# Designing a minibinder for a mycobacterial TetR domain

This site asks a binder to cover greasy leucine, valine and alanine side chains while also accommodating the charged and polar groups beside them. The target is a tetracycline repressor TetR C-terminal domain-containing protein from Mycobacteriaceae, and the binder is a 63-residue minibinder with two helices.

Target sequence: MTAPAIHYHLRGGDDLADRVVEAVAAHIDVRMDPDASWIDQYLELVLAMDRAFLAYPGAGLHALTSTGPSAAATRLTDTALDILRRAGLTEDVAVQTFTATYLMFVGWLATRSRAERDSIHPALAAAGATSLGRDGGQPLEEAMRRILITAQGETT

Starting binder: SREVHLYPLRELEEAYEEVKAKFEAAIRGAGGADRRDLERRSRQNKRDFERMRAQILEQIRRA

Backbone model:
């Protein structure tokens, strides 16, 4: 291998971030109640990922927007798709639902503050977004549930 | 728990040693502007490592 080829493969901090994210994702503990609805199972997966990335500011966003091969990401994606398929969703609806919840989760990680930033974006606050978590739930969970209920209603 | 943070810490430390060794090998084979660029990037990589390690250690302290 020539020096230019070695140089191209050296990404520095991004290589380190990828390894940390893989380690975090590999140890996400998703315990699903087999008696729960598929919607509650899917939400538990999403909330487990949210808890894991809450501890590492920016790592989750990095993982979802900057990609190399990841066994942990593949495992979590396969878990999500298996839930949707066992729910009886058609393949098209399952892909659409996965895509919608993926994009929402990325937006959530991008806008949510860390321990030192507890504020929500002023536009979201003006729209009343802070009221979404008032009943002890997270705005993420409530919004995801709406997507999943819609997907359930589209099963024919 | 503190234990969920030990896995990312170990992986970070292992990744740093691997990347550092690759930088050192590339620097040995380079000269001129290429060598200077690699040396600058190696220093940045060390700073990134130290920042990330401090973040993980803080999570362990809080756990």
């Amino acid at each position: 291998m020539t020096a230019p080829a070695i140089h191209y493969h050296l990404r520095g901090g991004d290589d380190l971030a990828d390894r940390v994210v893989e380690a975090v994702a590999a140890h996400i503990d998703v315990r699903m109640d087999p008696d729960a609805s598929w919607i509650d199972q899917y939400l538990e997966l999403v909330l487990a990922m949210d808890r894991a990335f809450l501890a590492y500011p920016g790592a989750g966003l990095h993982a979802l927007t900057s990609t190399g091969p990841s066994a942990a990401a593949t495992r979590l994606t396969d878990t999500a798709l298996d839930i949707l398929r066992r729910a009886g969703l058609t393949e098209d609806v399952a892909v659409q639902t996965f895509t919608a919840t993926y994009l929402m989760f990325v937006g959530w990680l991008a806008t949510r503050s860390r321990a030192e930033r507890d504020s929500i974006h002023p536009a979201l606050a003006a729209a009343g977004a802070t009221s979404l978590g008032r009943d002890g739930g997270q705005p993420l969970e409530e919004a995801m549930r709406r997507i999943l209920i819609t997907a359930q209603g589209e099963t024919t | 728990s503190r234990e969920v943070h030990l896995y990312p810490l170990r992986e970070l430390e292992e990744a740093y040693e691997e990347v550092k060794a690759k930088f050192e090998a590339a620097i040995r084979g380079a000269g001129g502007a290429d060598r200077r660029d690699l040396e600058r990037r190696s220093r940045q990589n060390k700073r990134d490592f130290e920042r990330m390690r401090a973040q993980i250690l803080e999570q362990i302290r809080r756990a």

All structures and binding effects here are computed estimates that still need experimental testing. Each round mutates the template, meaning the best design so far, and is judged against it.

## Round 1

Is predicted binding preserved, improved or reduced following K22L, A26I and M52K? Greatly reduced, with no reliable binding pose. Binder Lys22 and Ala26 make no lasting contact, but Met52, in helix 2, rests on target Leu16 and Ala17. A charge on that nonpolar patch is a plausible culprit, though it is not tested alone.

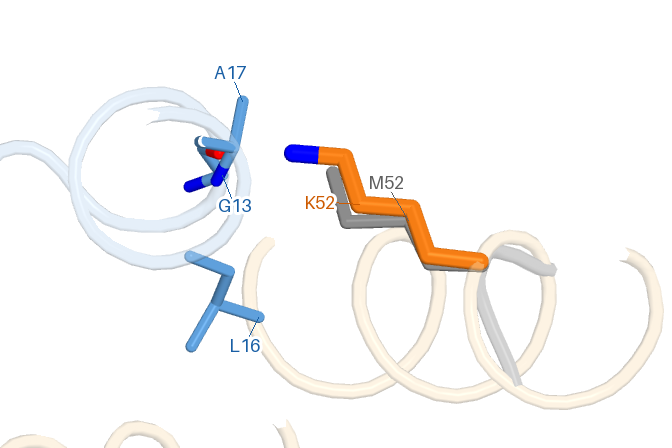
M52K overlaid on the earlier pose near target Gly13, Leu16 and Ala17, with the old side chain gray, the new one orange and target residues blue. These views use one predicted model apiece and draw its polar contacts as dashes; the description keeps to bonds found in a majority of the models.

## Round 2

Which direction does predicted affinity move with Y16L? Downward. Tyrosine and leucine at this helix 1 position both only graze target Leu16, and binder Glu11 even gains contact with target Arg19. The contacts do not explain the loss.

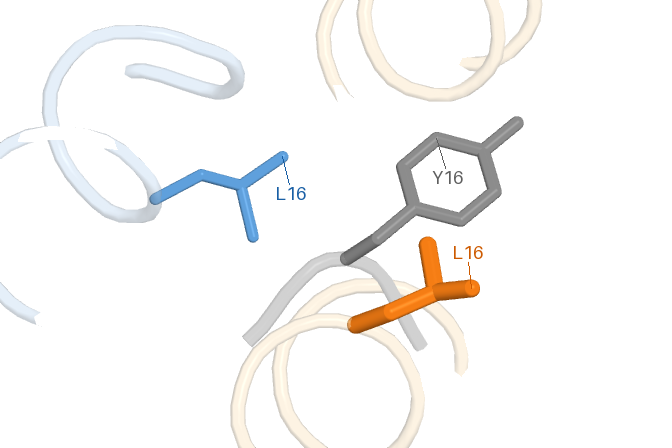
The binder's Y16L beside the target's Leu16.

## Round 3

Suppose I56P is introduced: what happens to modelled binding? It decreases. Binder Ile56, in helix 2, lies against target Tyr56, and proline loses that contact. The pose shifts: binder Leu6 gains backbone hydrogen bonds to target Gly58 and Ala59, but binder His5 loses its bond to Tyr56, and Tyr7 leaves target His27. In this template, proline seems to unsettle the fit.

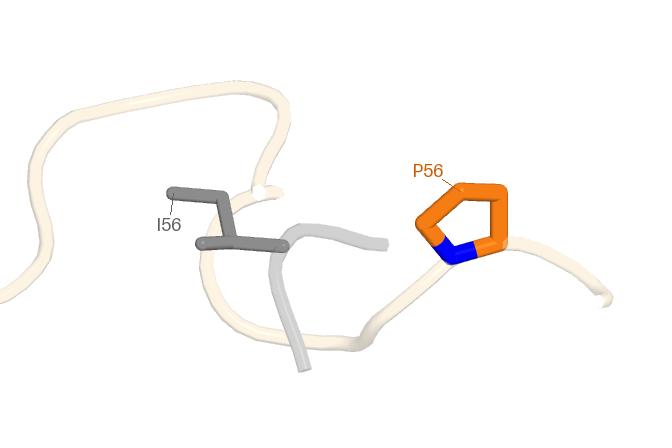
I56P, with the old binder overlaid on the new pose and no target residue near enough to draw.

## Round 4

Does Q59N preserve, improve or reduce predicted binding? It improves it, and this design becomes the template. Near the end of helix 2, both amides hydrogen-bond to the backbone of target Ala55, while the shorter asparagine stops leaning on target Tyr56. It may hold that bond with less flexibility to give up, but the contacts show no clear cause.

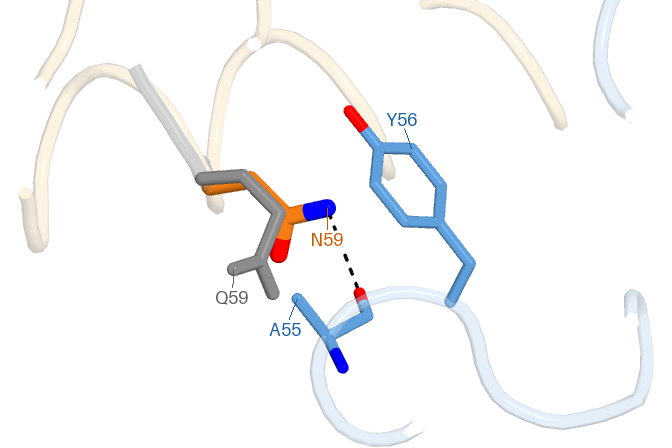
Q59N beside target Ala55 and Tyr56.

## Round 5

Which way does computed affinity move with A15D, R41H and R62D? Sharply downward, and no dependable pose emerges. In the template, binder Ala15 sits against target Arg19, Arg41 brushes target His7, and Arg62 has no regular partner. Aspartate might seem to suit an arginine neighbor, but it also favors helices less than alanine does. The blame cannot be assigned to one mutation.

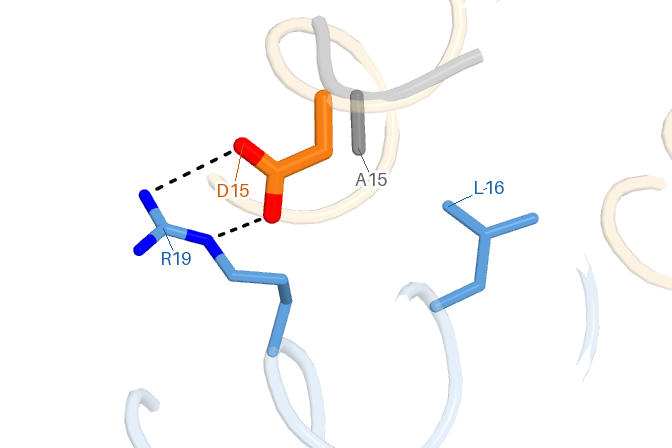
A15D near target Leu16 and Arg19.

## Round 6

If A15F, L38S and I56V go in together, what happens to predicted binding? It decreases steeply, leaving the pose uncertain. Binder Ala15 meets target Arg19, Leu38 grazes target Leu10, and Ile56 meets target Tyr56. A rigid ring could crowd Arg19, or serine could weaken helix 2, but these effects are not separated.

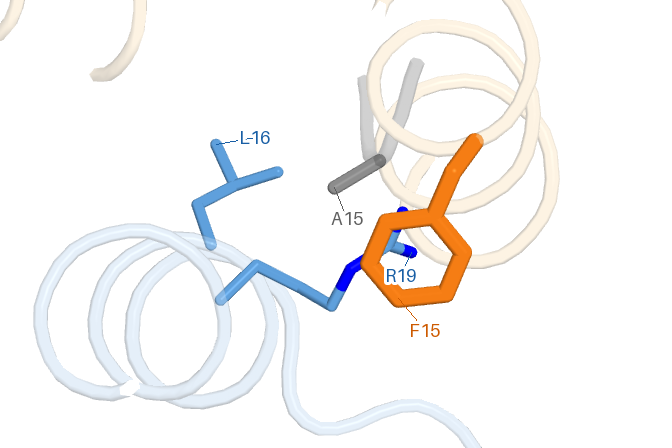
A15F overlaid on the earlier pose near target Leu16 and Arg19.

## Round 7

Is modelled binding preserved, improved or reduced following H5L, E11K, V19P and M52K? Heavily reduced, with no trustworthy pose. Leucine cannot make binder His5's hydrogen bond to target Tyr56, and lysine reverses the charge of Glu11, which forms a salt bridge with target Arg19. Proline replaces the lightly touching binder Val19 in mid-helix, and a charge replaces Met52 over target Gly13, Leu16 and Ala17. Any of these could contribute.

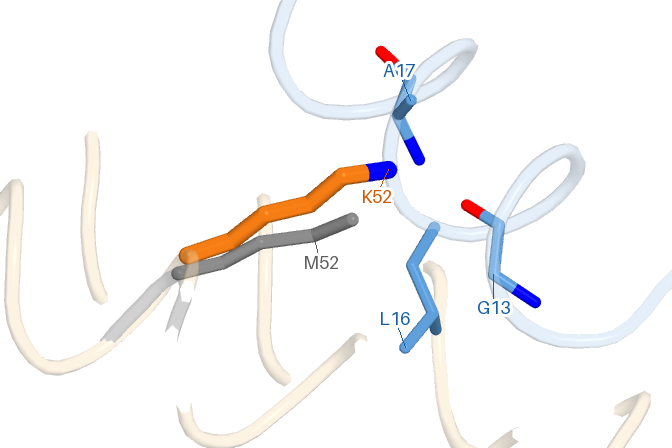
M52K overlaid on the earlier pose near target Gly13, Leu16 and Ala17.

## Round 8

Which direction does predicted affinity move with P8V, A30S and I56P? Upward, and all three mutations enter the template. Binder Val8 keeps proline's contacts with target Ala23, Val24 and Tyr56, while loop position 30 stays free. Binder Pro56 now retains contact with Tyr56, Val4 reaches target His27, and Gln55 hydrogen-bonds to the target's Ala55 backbone.

Valine may give helix 1 a more regular backbone, though no mutation can claim the gain alone. Since I56P by itself lowers predicted binding in round 3, its surroundings appear to matter.

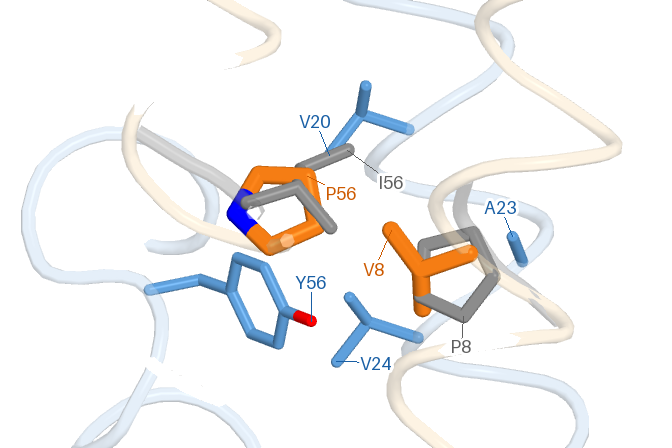
P8V and I56P with target Val20, Ala23, Val24 and Tyr56.

## Round 9

Suppose Y7D, E17P, V19T and P56A are introduced: what happens to computed binding? It increases, giving a new template. Binder Tyr7 lies across target Ala23 and His27, whereas Asp7 hydrogen-bonds to His27. Binder position 17 stays out of contact, Thr19 skims the target as valine does, and Ala56 only brushes target Tyr56.

Binder Val8 moves from target Ala23 and Val24 to Val20, Val4 takes up Val24, and Phe23 reaches target Gly12. The new bond and smaller side chains may let helix 1 settle differently, but the credit is shared.

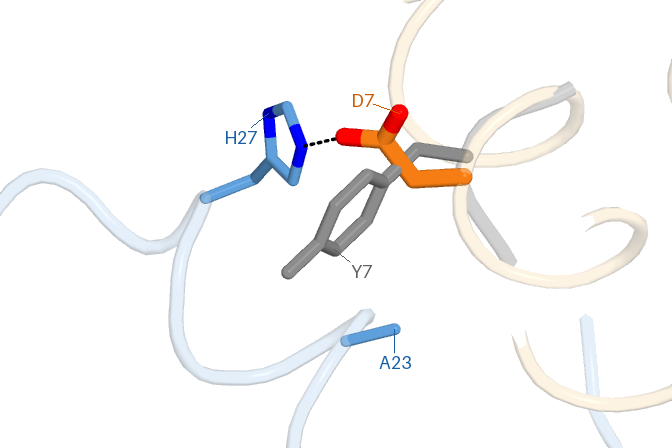
Y7D beside target Ala23 and His27.

## Round 10

Does G29S preserve, improve or reduce predicted binding? It roughly preserves it, and the template stays. Neither residue at this end of helix 1 holds on to the target, which probably explains the tolerance. Binder Asp34 picks up contact with target His7 without evident benefit.

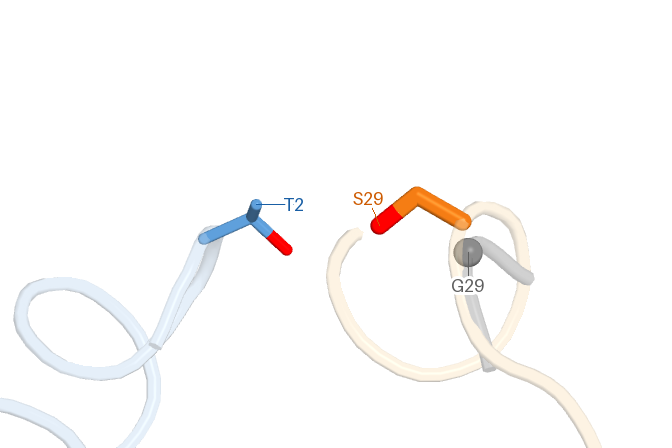
G29S with target Thr2.

## Round 11

Which way does modelled affinity move with E14T? Hardly at all, so Glu14 remains. Its salt bridge to target Arg19 gives way to a glancing contact from threonine. Binder Glu11 and Glu18 also pair with that arginine, so this bridge may be redundant.

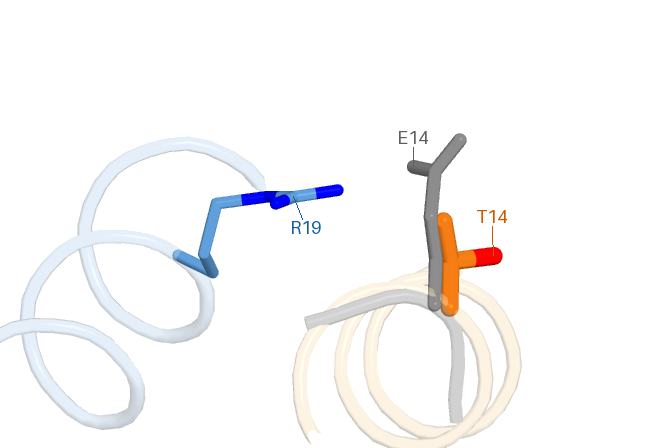
E14T beside target Arg19.

## Round 12

If A15K is introduced, what happens to predicted binding? It stays about level, and Ala15 is kept. Alanine meets only target Arg19, while the long, flexible lysine also reaches target Asp15 and Leu16. Binder Glu18 loses its salt bridge to Arg19, so the gains and loss may cancel.

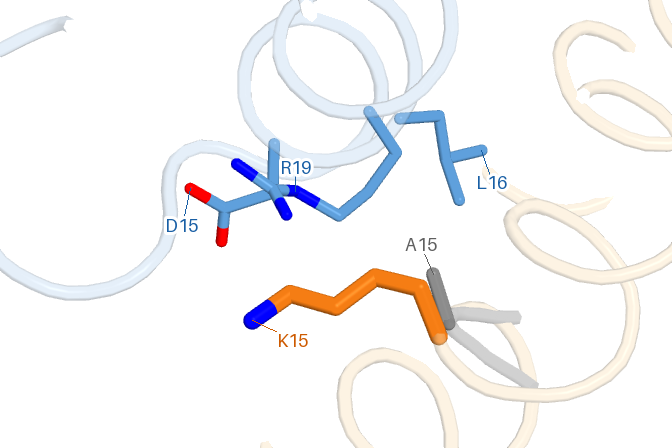
A15K among target Asp15, Leu16 and Arg19.

## Round 13

Is computed binding preserved, improved or reduced following A56L? Greatly reduced, although leucine makes fuller contact with target Tyr56 than alanine does. Binder Val8 returns to target Ala23 and Val24, while Val4 loses Val24, Leu12 loses target Val20, and Glu11 no longer lies along target Arg19. The extra bulk on helix 2 seems to push helix 1 out of the seat it has in this template.

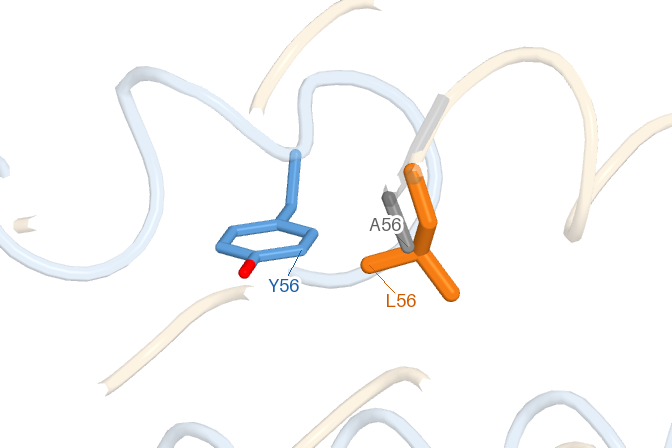
The binder's A56L beside the target's Tyr56.

## Round 14

Which direction does predicted affinity move with Q55R? Essentially nowhere, so Gln55 stays. Both side chains extend from helix 2 along target Tyr56 and Pro57. The contact probably relies on their carbon stems more than on their polar tips.

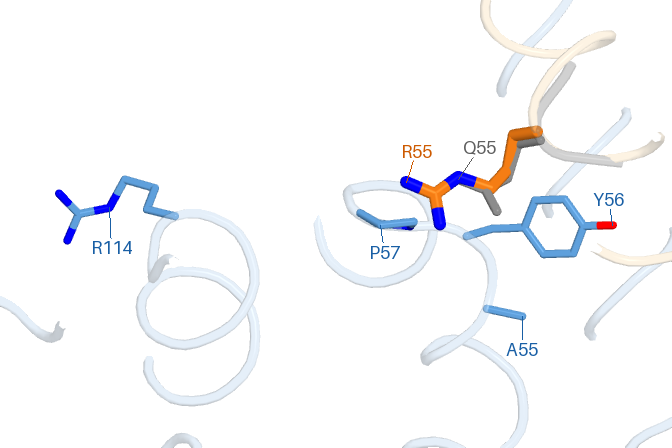
Q55R with target Ala55, Tyr56, Pro57 and Arg114.

## Round 15

Suppose E3Q, V8K and L38D are introduced: what happens to modelled binding? It drops sharply, and no convincing pose is found. In the template, binder Glu3 meets target His27, Val8 nestles against target Val20 and Tyr56, and Leu38 meets target His7. Burying lysine in valine's nonpolar niche is likely costly, but aspartate also replaces a greasy contact, so the cause is unresolved.

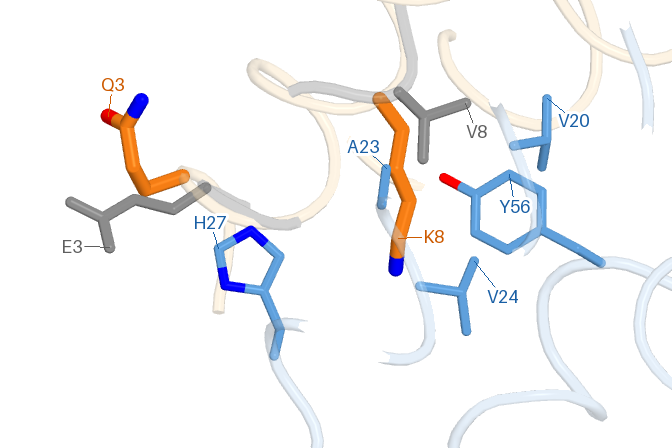
V8K and E3Q near target Val20, Ala23, Val24, His27 and Tyr56.

## Round 16

Does D7E preserve, improve or reduce predicted binding? It more or less preserves it, and Asp7 is retained. The longer glutamate keeps the hydrogen bond to target His27 and adds contact with His27 and target Ala23. Either carboxylate appears to serve here.

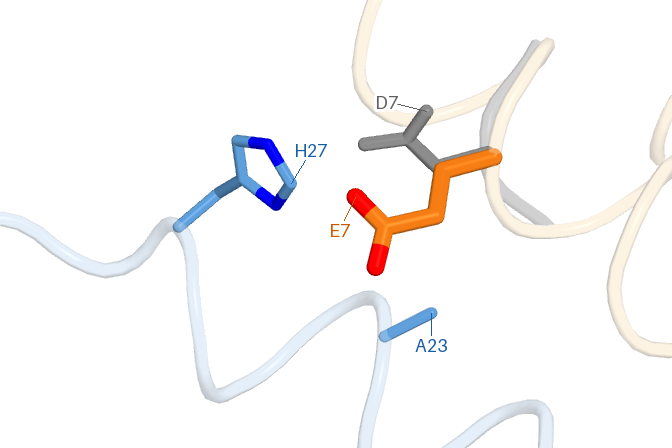
D7E beside target Ala23 and His27.

## Round 17

Which way does computed affinity move with D7Y, V8I, P17E and A56I? Downward. Binder Tyr7 trades the hydrogen bond for contact with target Ala23 and His27, and position 17 remains free. Binder Ile8 meets target Ala23 and Val24 instead of Val20, while Ile56 presses on target Tyr56.

Binder Val4 loses Val24, Gln55 loses Tyr56, and Asn45 loses its hydrogen bond to the target's Gly13 backbone. The shift resembles round 13, suggesting that bulk contributes, though no mutation is isolated.

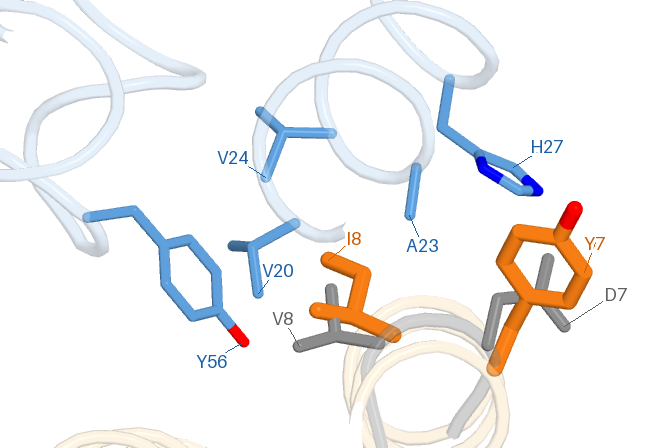
V8I and D7Y with target Val20, Ala23, Val24, His27 and Tyr56.

## Round 18

If L6E, V8I, A56I and N59P go in together, what happens to predicted binding? It decreases greatly. Binder position 6 makes no lasting contact either way. Ile8 again favors target Ala23 and Val24, Ile56 leans on target Tyr56, and binder Val4 and Gln55 lose the same partners as in round 17.

Binder Asn59 hydrogen-bonds to both the target's Ala55 backbone and Tyr56 in this template, while proline merely skims Ala55. Losing those bonds may compound the effect of the larger side chains.

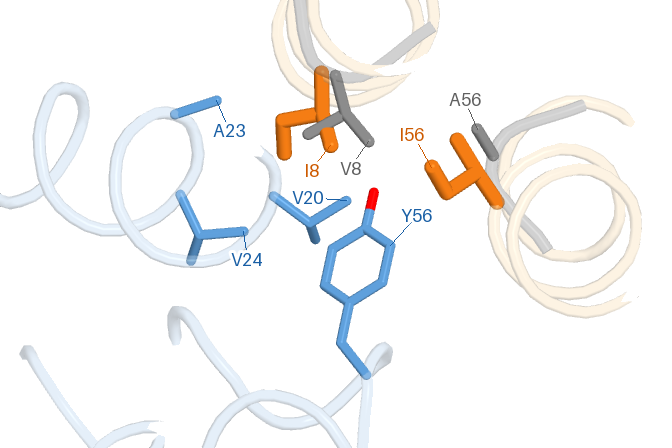
V8I and A56I with target Val20, Ala23, Val24 and Tyr56.

## The best design

The round 9 template is the best overall, with a confidently modelled interface and far better predicted binding than the start. Its net mutations are Y7D, P8V, E17P, V19T, A30S, I56A and Q59N.

Final binder: SREVHLDVLRELEEAYPETKAKFEAAIRGSGGADRRDLERRSRQNKRDFERMRAQALENIRRA

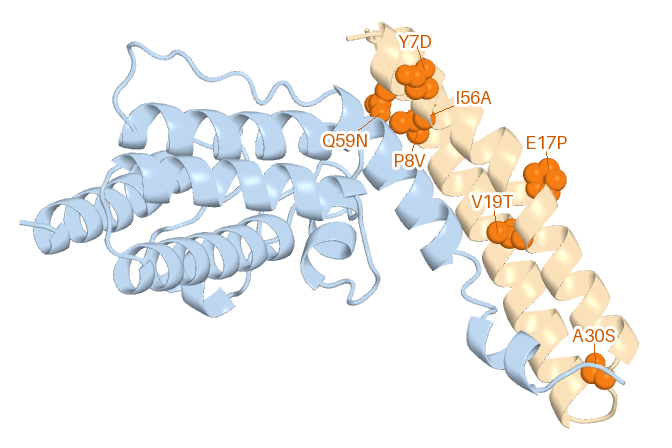
The final complex, with the target pale blue, the binder pale orange and side chains that differ from the start shown as orange spheres.

## What this target wants

The predictions favor nonpolar side chains over the target's Leu16, Ala17, Val20 and Val24, supplied by binder Val4, Val8, Leu12 and Met52. Polar partners surround them: aspartate or glutamate at binder position 7 for target His27, binder His5 for target Tyr56, and binder Asn59 for Tyr56 and the Ala55 backbone. Binder Glu11, Glu14 and Glu18 pair with target Arg19, although Glu14 appears dispensable. Further along, binder Phe23, Leu38, Arg41, Asn45 and Asp48 meet the target's stretch from His7 to Gly13, but none is tested alone.

In the final fit, the predictions favor a small residue at binder position 56, where leucine adds contact yet costs a great deal. They also favor tyrosine over leucine at binder position 16, and tolerate Lys15, Ser29 or Arg55. Lysine at binder position 8 or 52 and proline at 59 look worth avoiding, though that evidence comes only from combined mutations.